The target is the Xcc1710-like domain-containing protein from Gammaproteobacteria.

Target sequence (residues cited without a prefix): MKFSEDYAIGTNVIRSFTENTIDVNSQTYSNSLIVGNNLLIADWGIKHIDELTPENWQELVQHKPEVILIGTGKSLTFPHPSSYATAIELGIGVEFMDSGACCRTYNVLVSEDRVVIAGIIL

Starting antibody Fv (prefixes H: and L:, each chain numbered sequentially): VH: EVQLVQSGAEVKKPGSSVKVSCKASGGRFILHPYSWVRQAPGQGLEWMGAIKIIVGETNYAQKFQGRVTITADESTSTAYMELSSLRSEDTAVYYCARGGSFGLSFLYWGQGTLVTVSS VL: NFMLTQPHSVSESPGKTVTISCTRSSGDIDDGFVQWYQQRPGSAPTTVIYEFIFRPSGVPDRFSGSIDSSSNSASLTISGLKTEDEADYYCQSSDNDPYTQVFGGGTKLTVL

Folding the sequences together gives this model.
């Protein structure tokens, strides 16, 4: 898959991803992070999917995205569905995928001017 | 509305290959994995493999490793499954299905393609 | 590698409730999302439950899914049974190392 080069000015773009790092625009981050079109939280404080609390979900939901992407690291692990049911009830899409797929999916969506927030676990 | 439309029924001889198409419409083709599932007459559902287009990965069930090839053409929003070295026990209905869902989180199924392998 | 075991058949009267189990043979049931599919004779499957508990748009709320870690199983419950619910039902789950999808053997539901 090709990352688009036609992003809106000021939009956060994920330039590369390794097992331990994420490059957003011109900076490298080594902690789990939250990224959205105009949002970057450089240290999410989450190392495993099971650490997500209702407050963490509210942090994502409050930005009113069309979709929340959760990059779960190298292995796909799921929280209990009740933890994100509130987002589903609000009509917000929620997708779980490995963190590499998450980075690629995020870039595709922002290149199409979609309102996206991604919580990416390293 | 998401739709998966498959190619028509085929009759094949043992030892040949078949390639079934699955055209997706309604939604973002590359954002979803596409699976192929078959069902022999009177039998249950059997997963054959999948393509995760966004990462460029394919995964095949061990039973079909070496005989199945799953591809996608982004320009036509079409997934393909090719099964080679056909045998009579490959007679089945072959379904494509979209695994996972951007924004709705549910699986869509194609209408099925009957492949009959007879000598 | 794991298997999903379902009862071969279940039956119940219209208006009653039926529960179809899906038991995972190894590893934990919550290591992968469980989906439920309905297949009427001669038709493609359709999804009635995804990610253990959620219904796709258009699926009646009398269909519900649940999970029981103590029995290592997921269940599909259909309340207020209607004759149109007569079908084969399949559970399905996935593994990520390597990526595979596994179907249960299917359950034939008869509504008498």
């Amino acid at each position: 898959m090709k990352f688009s080069e036609d992003y809106a000015i000021g939009t956060n773009v994920i330039r590369s991803f390794t097992e331990n790092t994420i490059d957003v625009n011109s900076q490298t981050y080594s902690n789990s992070l939250i990224v959205g079109n105009n949002l970057l939280i450089a240290d999410w404080g989450i190392k495993h999917i099971d650490e997500l609390t209702p407050e963490n979900w509210q942090e994502l939901v409050q930005h009113k995205p069309e979709v929340i992407l959760i990059g779960t690291g190298k292995s796909l692990t799921f929280p209990h569905p009740s933890s994100y049911a509130t987002a589903i009830e609000l009509g917000i899409g929620v997708e779980f995928m490995d963190s590499g797929a998450c980075c690629r999916t995020y870039n595709v969506l922002v290149s199409e001017d979609r309102v996206v927030i991604a919580g990416i676990i390293l | 509305e998401v739709q998966l439309v498959q190619s028509g029924a085929e009759v094949k001889k043992p030892g040949s290959s078949v390639k079934v198409s699955c055209k997706a419409s309604g939604g973002r083709f590359i954002l979803h994995p596409y699976s192929w599932v078959r069902q022999a007459p009177g039998q249950g559902l059997e997963w054959m493999g999948a393509i995760k287009i966004i990462v460029g990965e394919t995964n095949y069930a061990q039973k079909f490793q070496g005989r199945v090839t799953i591809t996608a053409d982004e320009s036509t929003s079409t997934a393909y499954m090719e099964l080679s070295s056909l045998r009579s026990e490959d007679t089945a209905v072959y379904y494509c299905a979209r695994g996972g869902s951007f924004g709705l989180s549910f699986l869509y199924w194609g209408q099925g393609t009957l492949v009959t392998v007879s000598s | 590698n794991f298997m999903l075991t379902q009862p071969h058949s279940v039956s119940e009267s219209p208006g009653k409730t039926v529960t179809i189990s899906c038991t995972r043979s190894s590893g934990d049931i919550d290591d992968g999302f469980v989906q439920w599919y309905q297949q009427r004779p001669g038709s493609a499957p359709t999804t009635v439950i995804y990610e253990f508990i959620f219904r796709p748009s258009g699926v009646p709320d009398r269909f519900s899914g649940s999970i029981d870690s103590s029995s290592n199983s997921a269940s599909l419950t259909i309340s207020g049974l209607k004759t149109e619910d007569e079908a084969d039902y399949y559970c399905q789950s996935s593994d990520n190392d390597p990526y595979t999808q596994v179907f249960g053997g299917g359950t034939k539901l008869t509504v008498l």

All structures and outcomes here are computed predictions, not laboratory measurements.

## Variant 1: H:Ile54

With H:isoleucine 54 to valine installed, the antibody is predicted to be an inferior binder. The isoleucine, in CDR-H2, rests against Arg104 and Thr105 on a target helix, whereas the variant has no reliable docking. Valine may be too short to fill that space. The starting design remains the baseline.

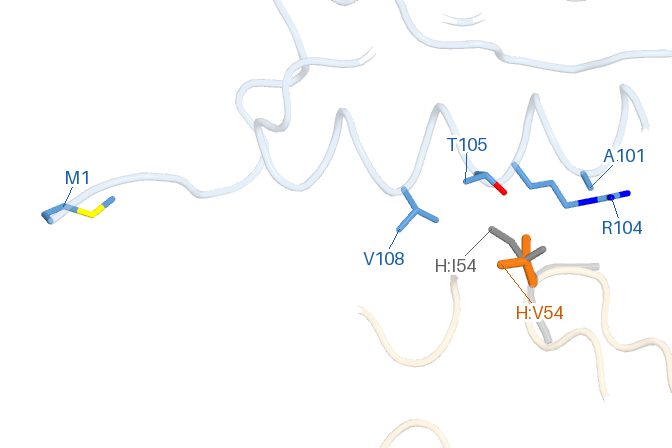
H:isoleucine 54 to valine near Arg104 and Thr105, with the old side chain gray, the new orange and target residues blue. These views use one predicted model apiece and draw its polar contacts as dashes; some don't hold up in repeat predictions, and the text doesn't count them.

## Variant 2: L:Asn96

With L:asparagine 96 to aspartate, the modelled antibody appears to bind less tightly. The CDR-L3 asparagine contacts Leu76 and hydrogen-bonds to its backbone, while the variant's placement is uncertain. A negative charge is probably unwelcome beside this nonpolar residue.

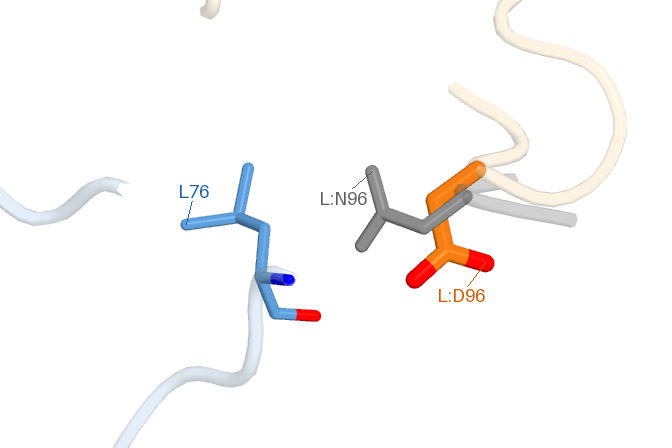
L:asparagine 96 to aspartate beside Leu76.

## Variant 3: L:Glu51

Predicted affinity following L:glutamate 51 to phenylalanine turns out far lower. The glutamate, in CDR-L2, hydrogen-bonds to Tyr84. Phenylalanine adds bulk and cannot accept that bond, which may explain why no convincing complex emerges.

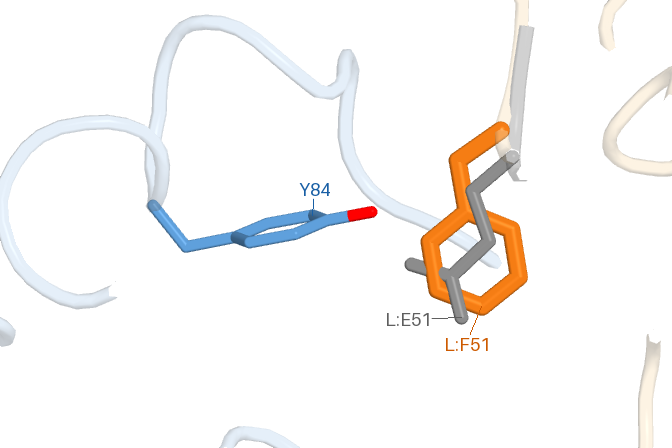
L:glutamate 51 to phenylalanine beside Tyr84, overlaid on the baseline pose.

## Variant 4: H:Ser101 and L:Phe33

There is reason to expect that H:serine 101 to leucine, together with L:phenylalanine 33 to leucine, makes binding stronger. In CDR-H3, the serine only grazes Glu95 on a target strand. H:Leu101 makes a backbone hydrogen bond to it and lies against both Glu95 and Thr105. In CDR-L1, L:Leu33 keeps the contact with Phe78 but gives up Phe96. The fuller CDR-H3 fit is a plausible cause, although neither mutation is tested alone. Both enter the baseline.

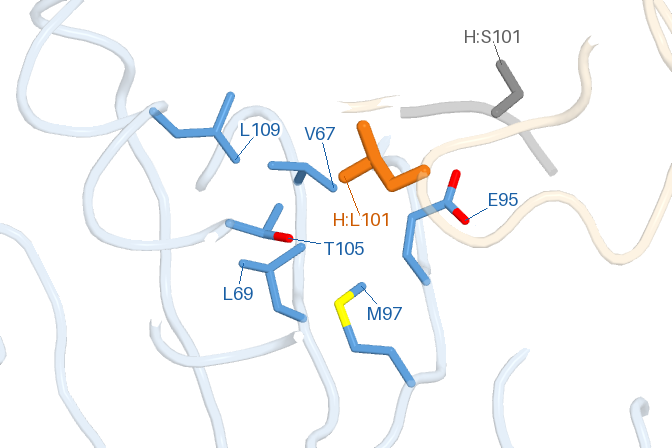
H:serine 101 to leucine near Glu95 and Thr105, with the old binder overlaid on the new pose.

## Variant 5: H:Phe102 and L:Ile53

H:phenylalanine 102 to arginine with L:isoleucine 53 to phenylalanine gives, by prediction, a much poorer binder than the baseline. The original residues touch Met97 and Pro81, respectively, and the variant cannot be placed with confidence. Either a charge beside methionine or crowding at proline could be responsible.

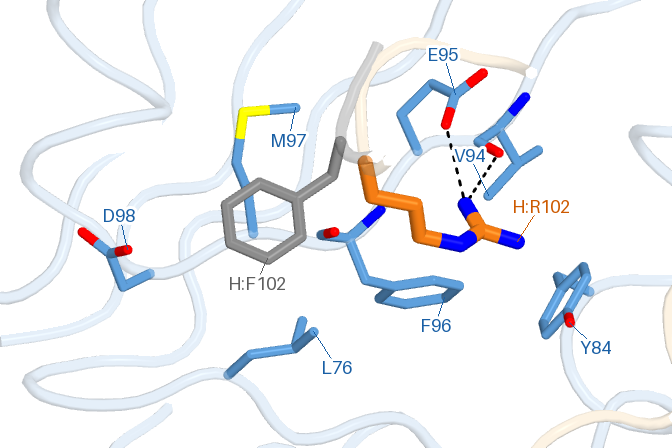
H:phenylalanine 102 to arginine near Phe96, Met97 and Asp98.

## Variant 6: L:Phe54

With L:phenylalanine 54 to threonine installed, the binder is expected to prove inferior. The ring spans Pro81, Tyr84, Ala85 and Ile88 along a helix, but threonine reaches only Ile88.

Nearby, L:Asp30 gains a backbone-to-backbone hydrogen bond with Phe78, L:Leu33 meets Phe96, L:Glu51 switches to a backbone bond with Tyr84, and L:Asn96 loses its bond to Leu76. These shifts apparently cannot replace the ring's broad coverage.

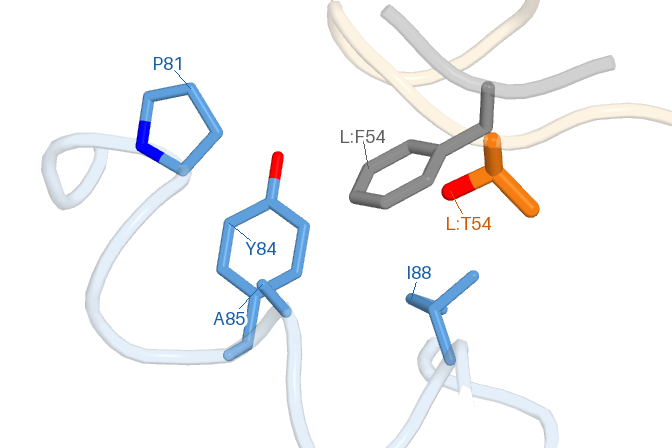
L:phenylalanine 54 to threonine with Pro81, Tyr84, Ala85 and Ile88.

## Variant 7: H:Leu101 and L:Leu33

With H:leucine 101 to lysine and L:leucine 33 to methionine, the antibody is computed to bind less tightly. Lysine still touches Glu95 but forms no salt bridge, and both the backbone hydrogen bond and the Thr105 contact disappear. Methionine reaches Tyr84 as well as Phe78. The heavy-chain losses may outweigh that addition.

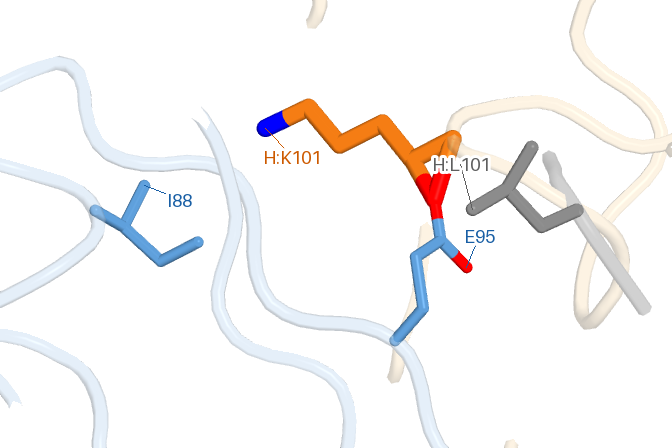
H:leucine 101 to lysine near Ile88 and Glu95, with the old binder overlaid on the new pose.

## Variant 8: L:Asp31 and L:Leu33

Following L:aspartate 31 to leucine and L:leucine 33 to isoleucine, computed affinity comes out lower. The first position still only brushes Phe78, and the second still sits against it. The contacts do not explain the decline.

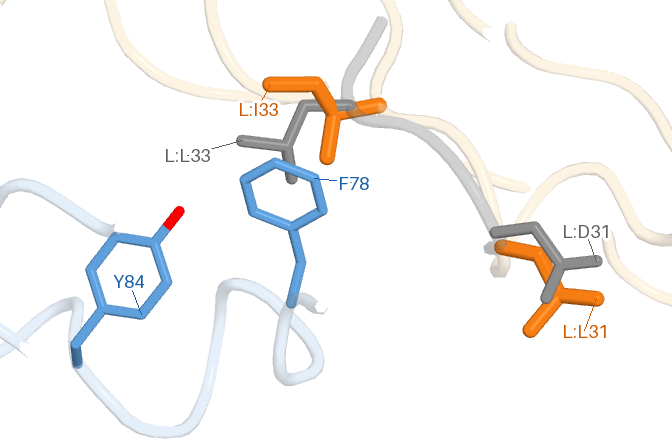
L:aspartate 31 to leucine and L:leucine 33 to isoleucine near Phe78 and Tyr84.

## Variant 9: H:Phe102 and L:Phe52

H:phenylalanine 102 to valine plus L:phenylalanine 52 to tyrosine is expected to make binding neither stronger nor weaker. Valine keeps Met97 and adds Leu76 and Phe96, while tyrosine preserves the contact with Pro81. The mutations could each be neutral or could cancel. The baseline stays as it is.

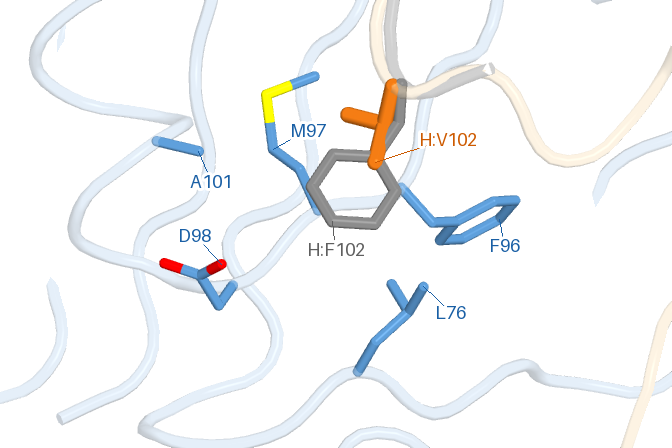
H:phenylalanine 102 to valine near Leu76, Phe96 and Met97.

## Variant 10: L:Phe54

L:phenylalanine 54 to methionine yields a far poorer predicted binder than the baseline. Without the ring across Pro81, Tyr84, Ala85 and Ile88, the antibody finds no well-defined position. Methionine is also nonpolar, so this helix seems to need a broad, rigid shape as well as hydrophobicity.

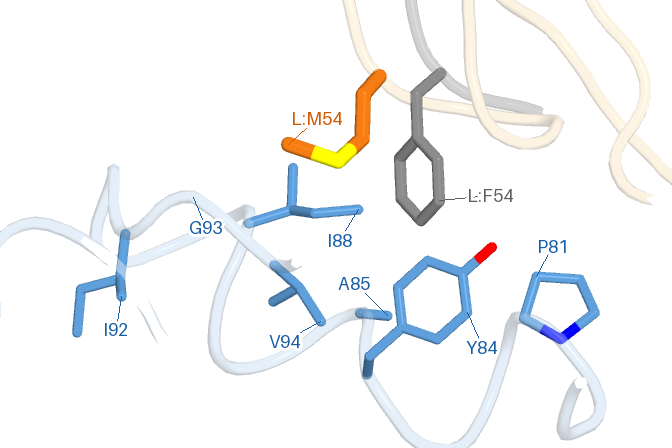
L:phenylalanine 54 to methionine near Pro81, Tyr84, Ala85 and Ile88.

## Variant 11: H:Phe102

With H:phenylalanine 102 to valine installed alone, the binder is predicted to be superior, and it becomes the baseline. Both side chains touch Met97, and L:Asn96 loses its hydrogen bond to Leu76, so the contacts leave the gain unexplained. Comparison with variant 9 suggests that L:Tyr52 offsets the valine's benefit there.

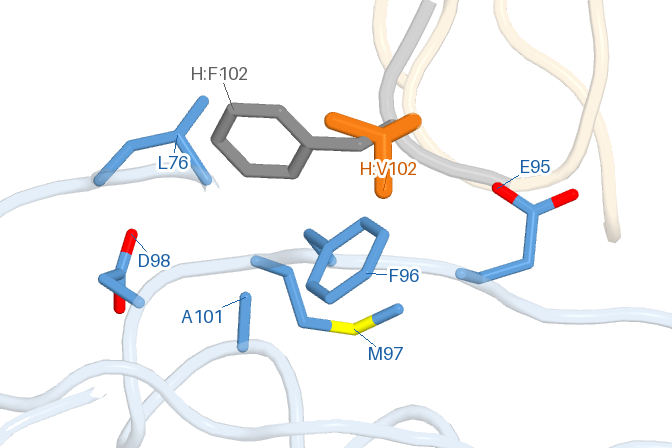
H:phenylalanine 102 to valine beside Met97 and its neighbors.

## Variant 12: H:Val102

With H:valine 102 to tyrosine, the modelled antibody appears to bind more tightly. Tyrosine retains Met97, extends to Leu76, Asp98 and Ala101, and hydrogen-bonds to Asp98. Elsewhere, H:Ile30 meets Met1 and L:Asn96 recovers its bond to Leu76. Because phenylalanine fares worse than valine, the hydroxyl probably matters more than ring size. H:Tyr102 is carried forward.

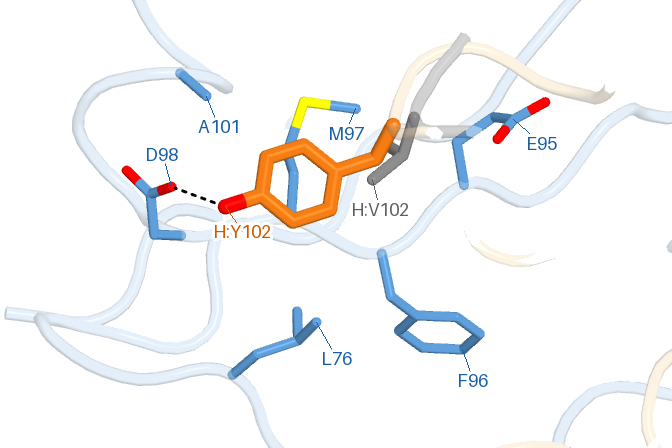
H:valine 102 to tyrosine among Leu76, Met97, Asp98 and Ala101.

## Variant 13: H:Ile30

Predicted affinity following H:isoleucine 30 to valine is essentially unchanged. This CDR-H1 position loses Met1 and finds no lasting replacement, which suggests that the contact contributes little. The baseline keeps isoleucine.

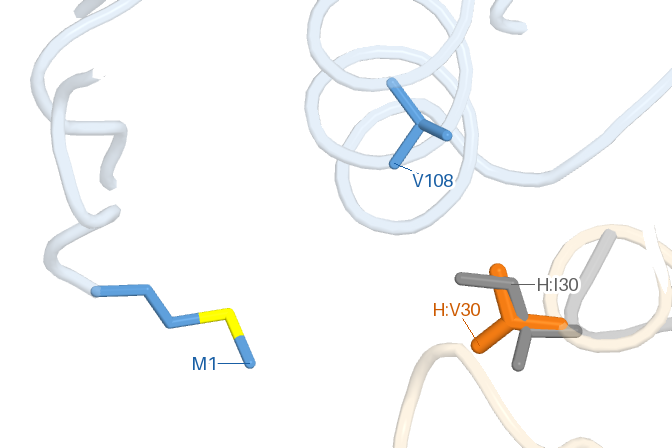
H:isoleucine 30 to valine near Met1 and Val108.

## Variant 14: L:Phe52 and L:Phe54

There is reason to expect that L:phenylalanine 52 to tyrosine with L:phenylalanine 54 to serine makes binding much weaker. Both original rings lie against Pro81, and the variant has no dependable binding geometry. Serine presumably leaves Tyr84, Ala85 and Ile88 uncovered, consistent with variants 6 and 10, though the tyrosine may also cost something.

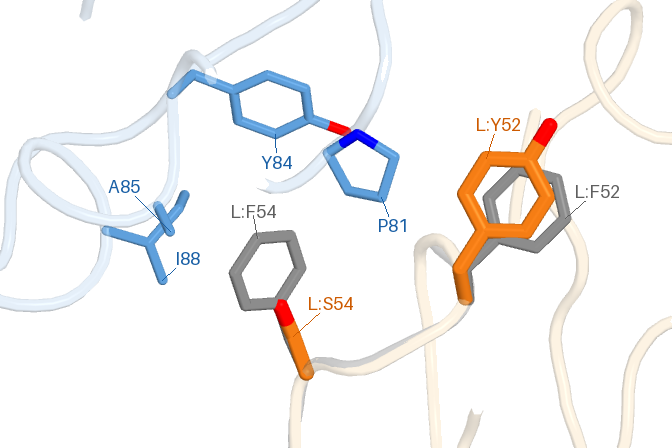
L:phenylalanine 52 to tyrosine and L:phenylalanine 54 to serine near Pro81 and Tyr84, overlaid on the baseline pose.

## Variant 15: H:Val55 and L:Asn96

H:valine 55 to tryptophan with L:asparagine 96 to isoleucine gives a binder predicted to be on par with the baseline. Tryptophan touches Ala101 and Arg104, as valine does, and isoleucine contacts Leu76 without asparagine's hydrogen bond. Meanwhile, H:Ile30 loses Met1, and H:Ile54 loses Thr105 and Val108, perhaps displaced by its bulkier neighbor. Neither mutation is kept.

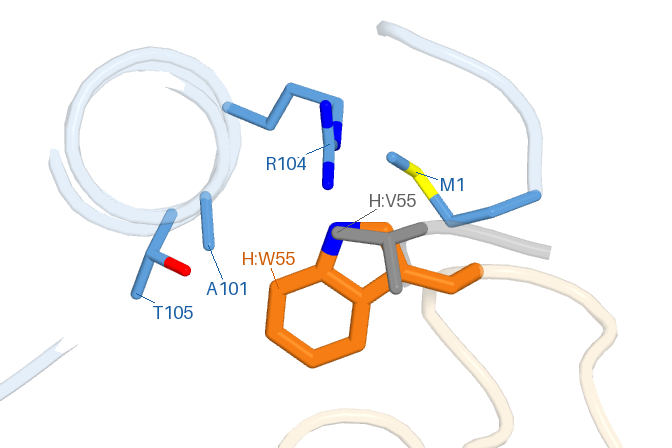
H:valine 55 to tryptophan near Ala101 and Arg104.

## Variant 16: H:Gly103 and L:Asn96

With H:glycine 103 to threonine and L:asparagine 96 to valine installed, the binder is expected to prove superior. Glycine has no consistent target partner, whereas threonine hydrogen-bonds to Glu95 through both backbone and side chain. Valine stays against Leu76 but gives up the hydrogen bond.

H:Tyr102 also gains a backbone bond to Glu95 while leaving Leu76, and H:Glu57 forms a salt bridge with Arg104. H:Leu31 shifts from Val108 to Leu109, and H:Ile30 leaves Met1. The bonding around Glu95 plausibly drives the gain, but the two mutations' effects cannot be separated. Both are kept.

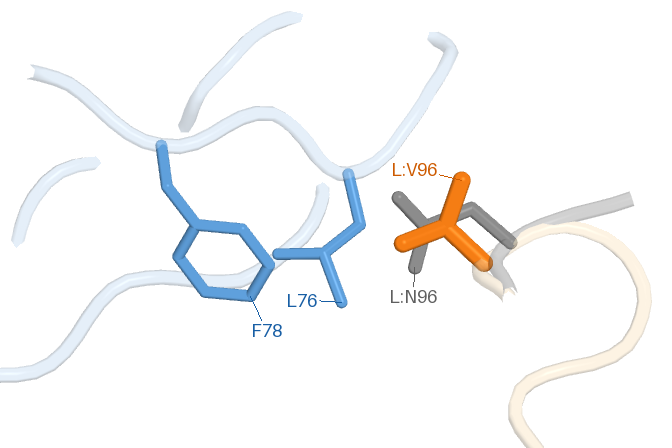
L:asparagine 96 to valine near Leu76 and Phe78.

## The resulting design

Variant 16 is the best overall and is predicted to bind far better than the start. It carries H:Leu101, H:Tyr102, H:Thr103, L:Leu33 and L:Val96.

Final sequence: VH: EVQLVQSGAEVKKPGSSVKVSCKASGGRFILHPYSWVRQAPGQGLEWMGAIKIIVGETNYAQKFQGRVTITADESTSTAYMELSSLRSEDTAVYYCARGGLYTLSFLYWGQGTLVTVSS VL: NFMLTQPHSVSESPGKTVTISCTRSSGDIDDGLVQWYQQRPGSAPTTVIYEFIFRPSGVPDRFSGSIDSSSNSASLTISGLKTEDEADYYCQSSDVDPYTQVFGGGTKLTVL

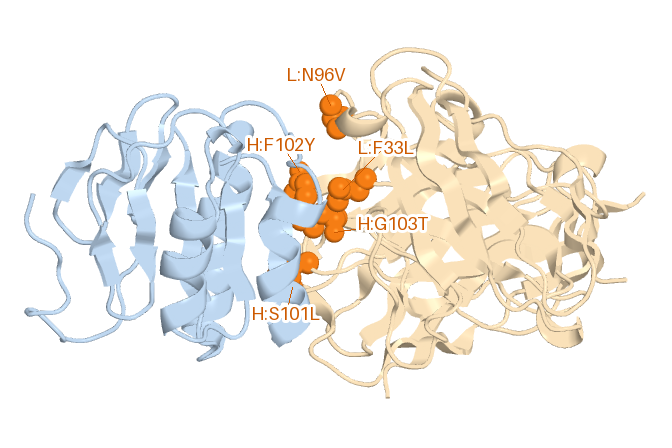
The final complex, with the target pale blue, the binder pale orange and side chains that differ from the start as orange spheres.

The predictions favor a CDR-H3 whose backbone hydrogen-bonds to Glu95. Its side chains combine packing with neutral polar groups: nonpolar H:Leu101 against Glu95 and Leu109, H:Tyr102 covering Met97 and bonding to Asp98, and H:Thr103 offering a hydroxyl to Glu95.

On the helix from Pro81 to Ile88, they favor the aromatic ring of L:Phe54 and a hydrogen-bond acceptor at L:Glu51, with nonpolar L:Phe52 and L:Ile53 beside Pro81. The helix from Ala101 to Glu112 takes aliphatic packing from H:Leu31, H:Ile54 and H:Val55, flanked by salt bridges from H:Glu57 to Arg104 and H:Arg28 to Glu112. The loop bearing Leu76 and Phe78 suits the uncharged L:Val96 and L:Leu33.

The predictions most strongly disfavor replacing L:Phe54 or putting phenylalanine in place of L:Glu51. They also argue against shortening H:Ile54 or setting aspartate beside Leu76 and, on evidence from paired mutations only, against positive charges in place of H:Leu101 or H:Tyr102.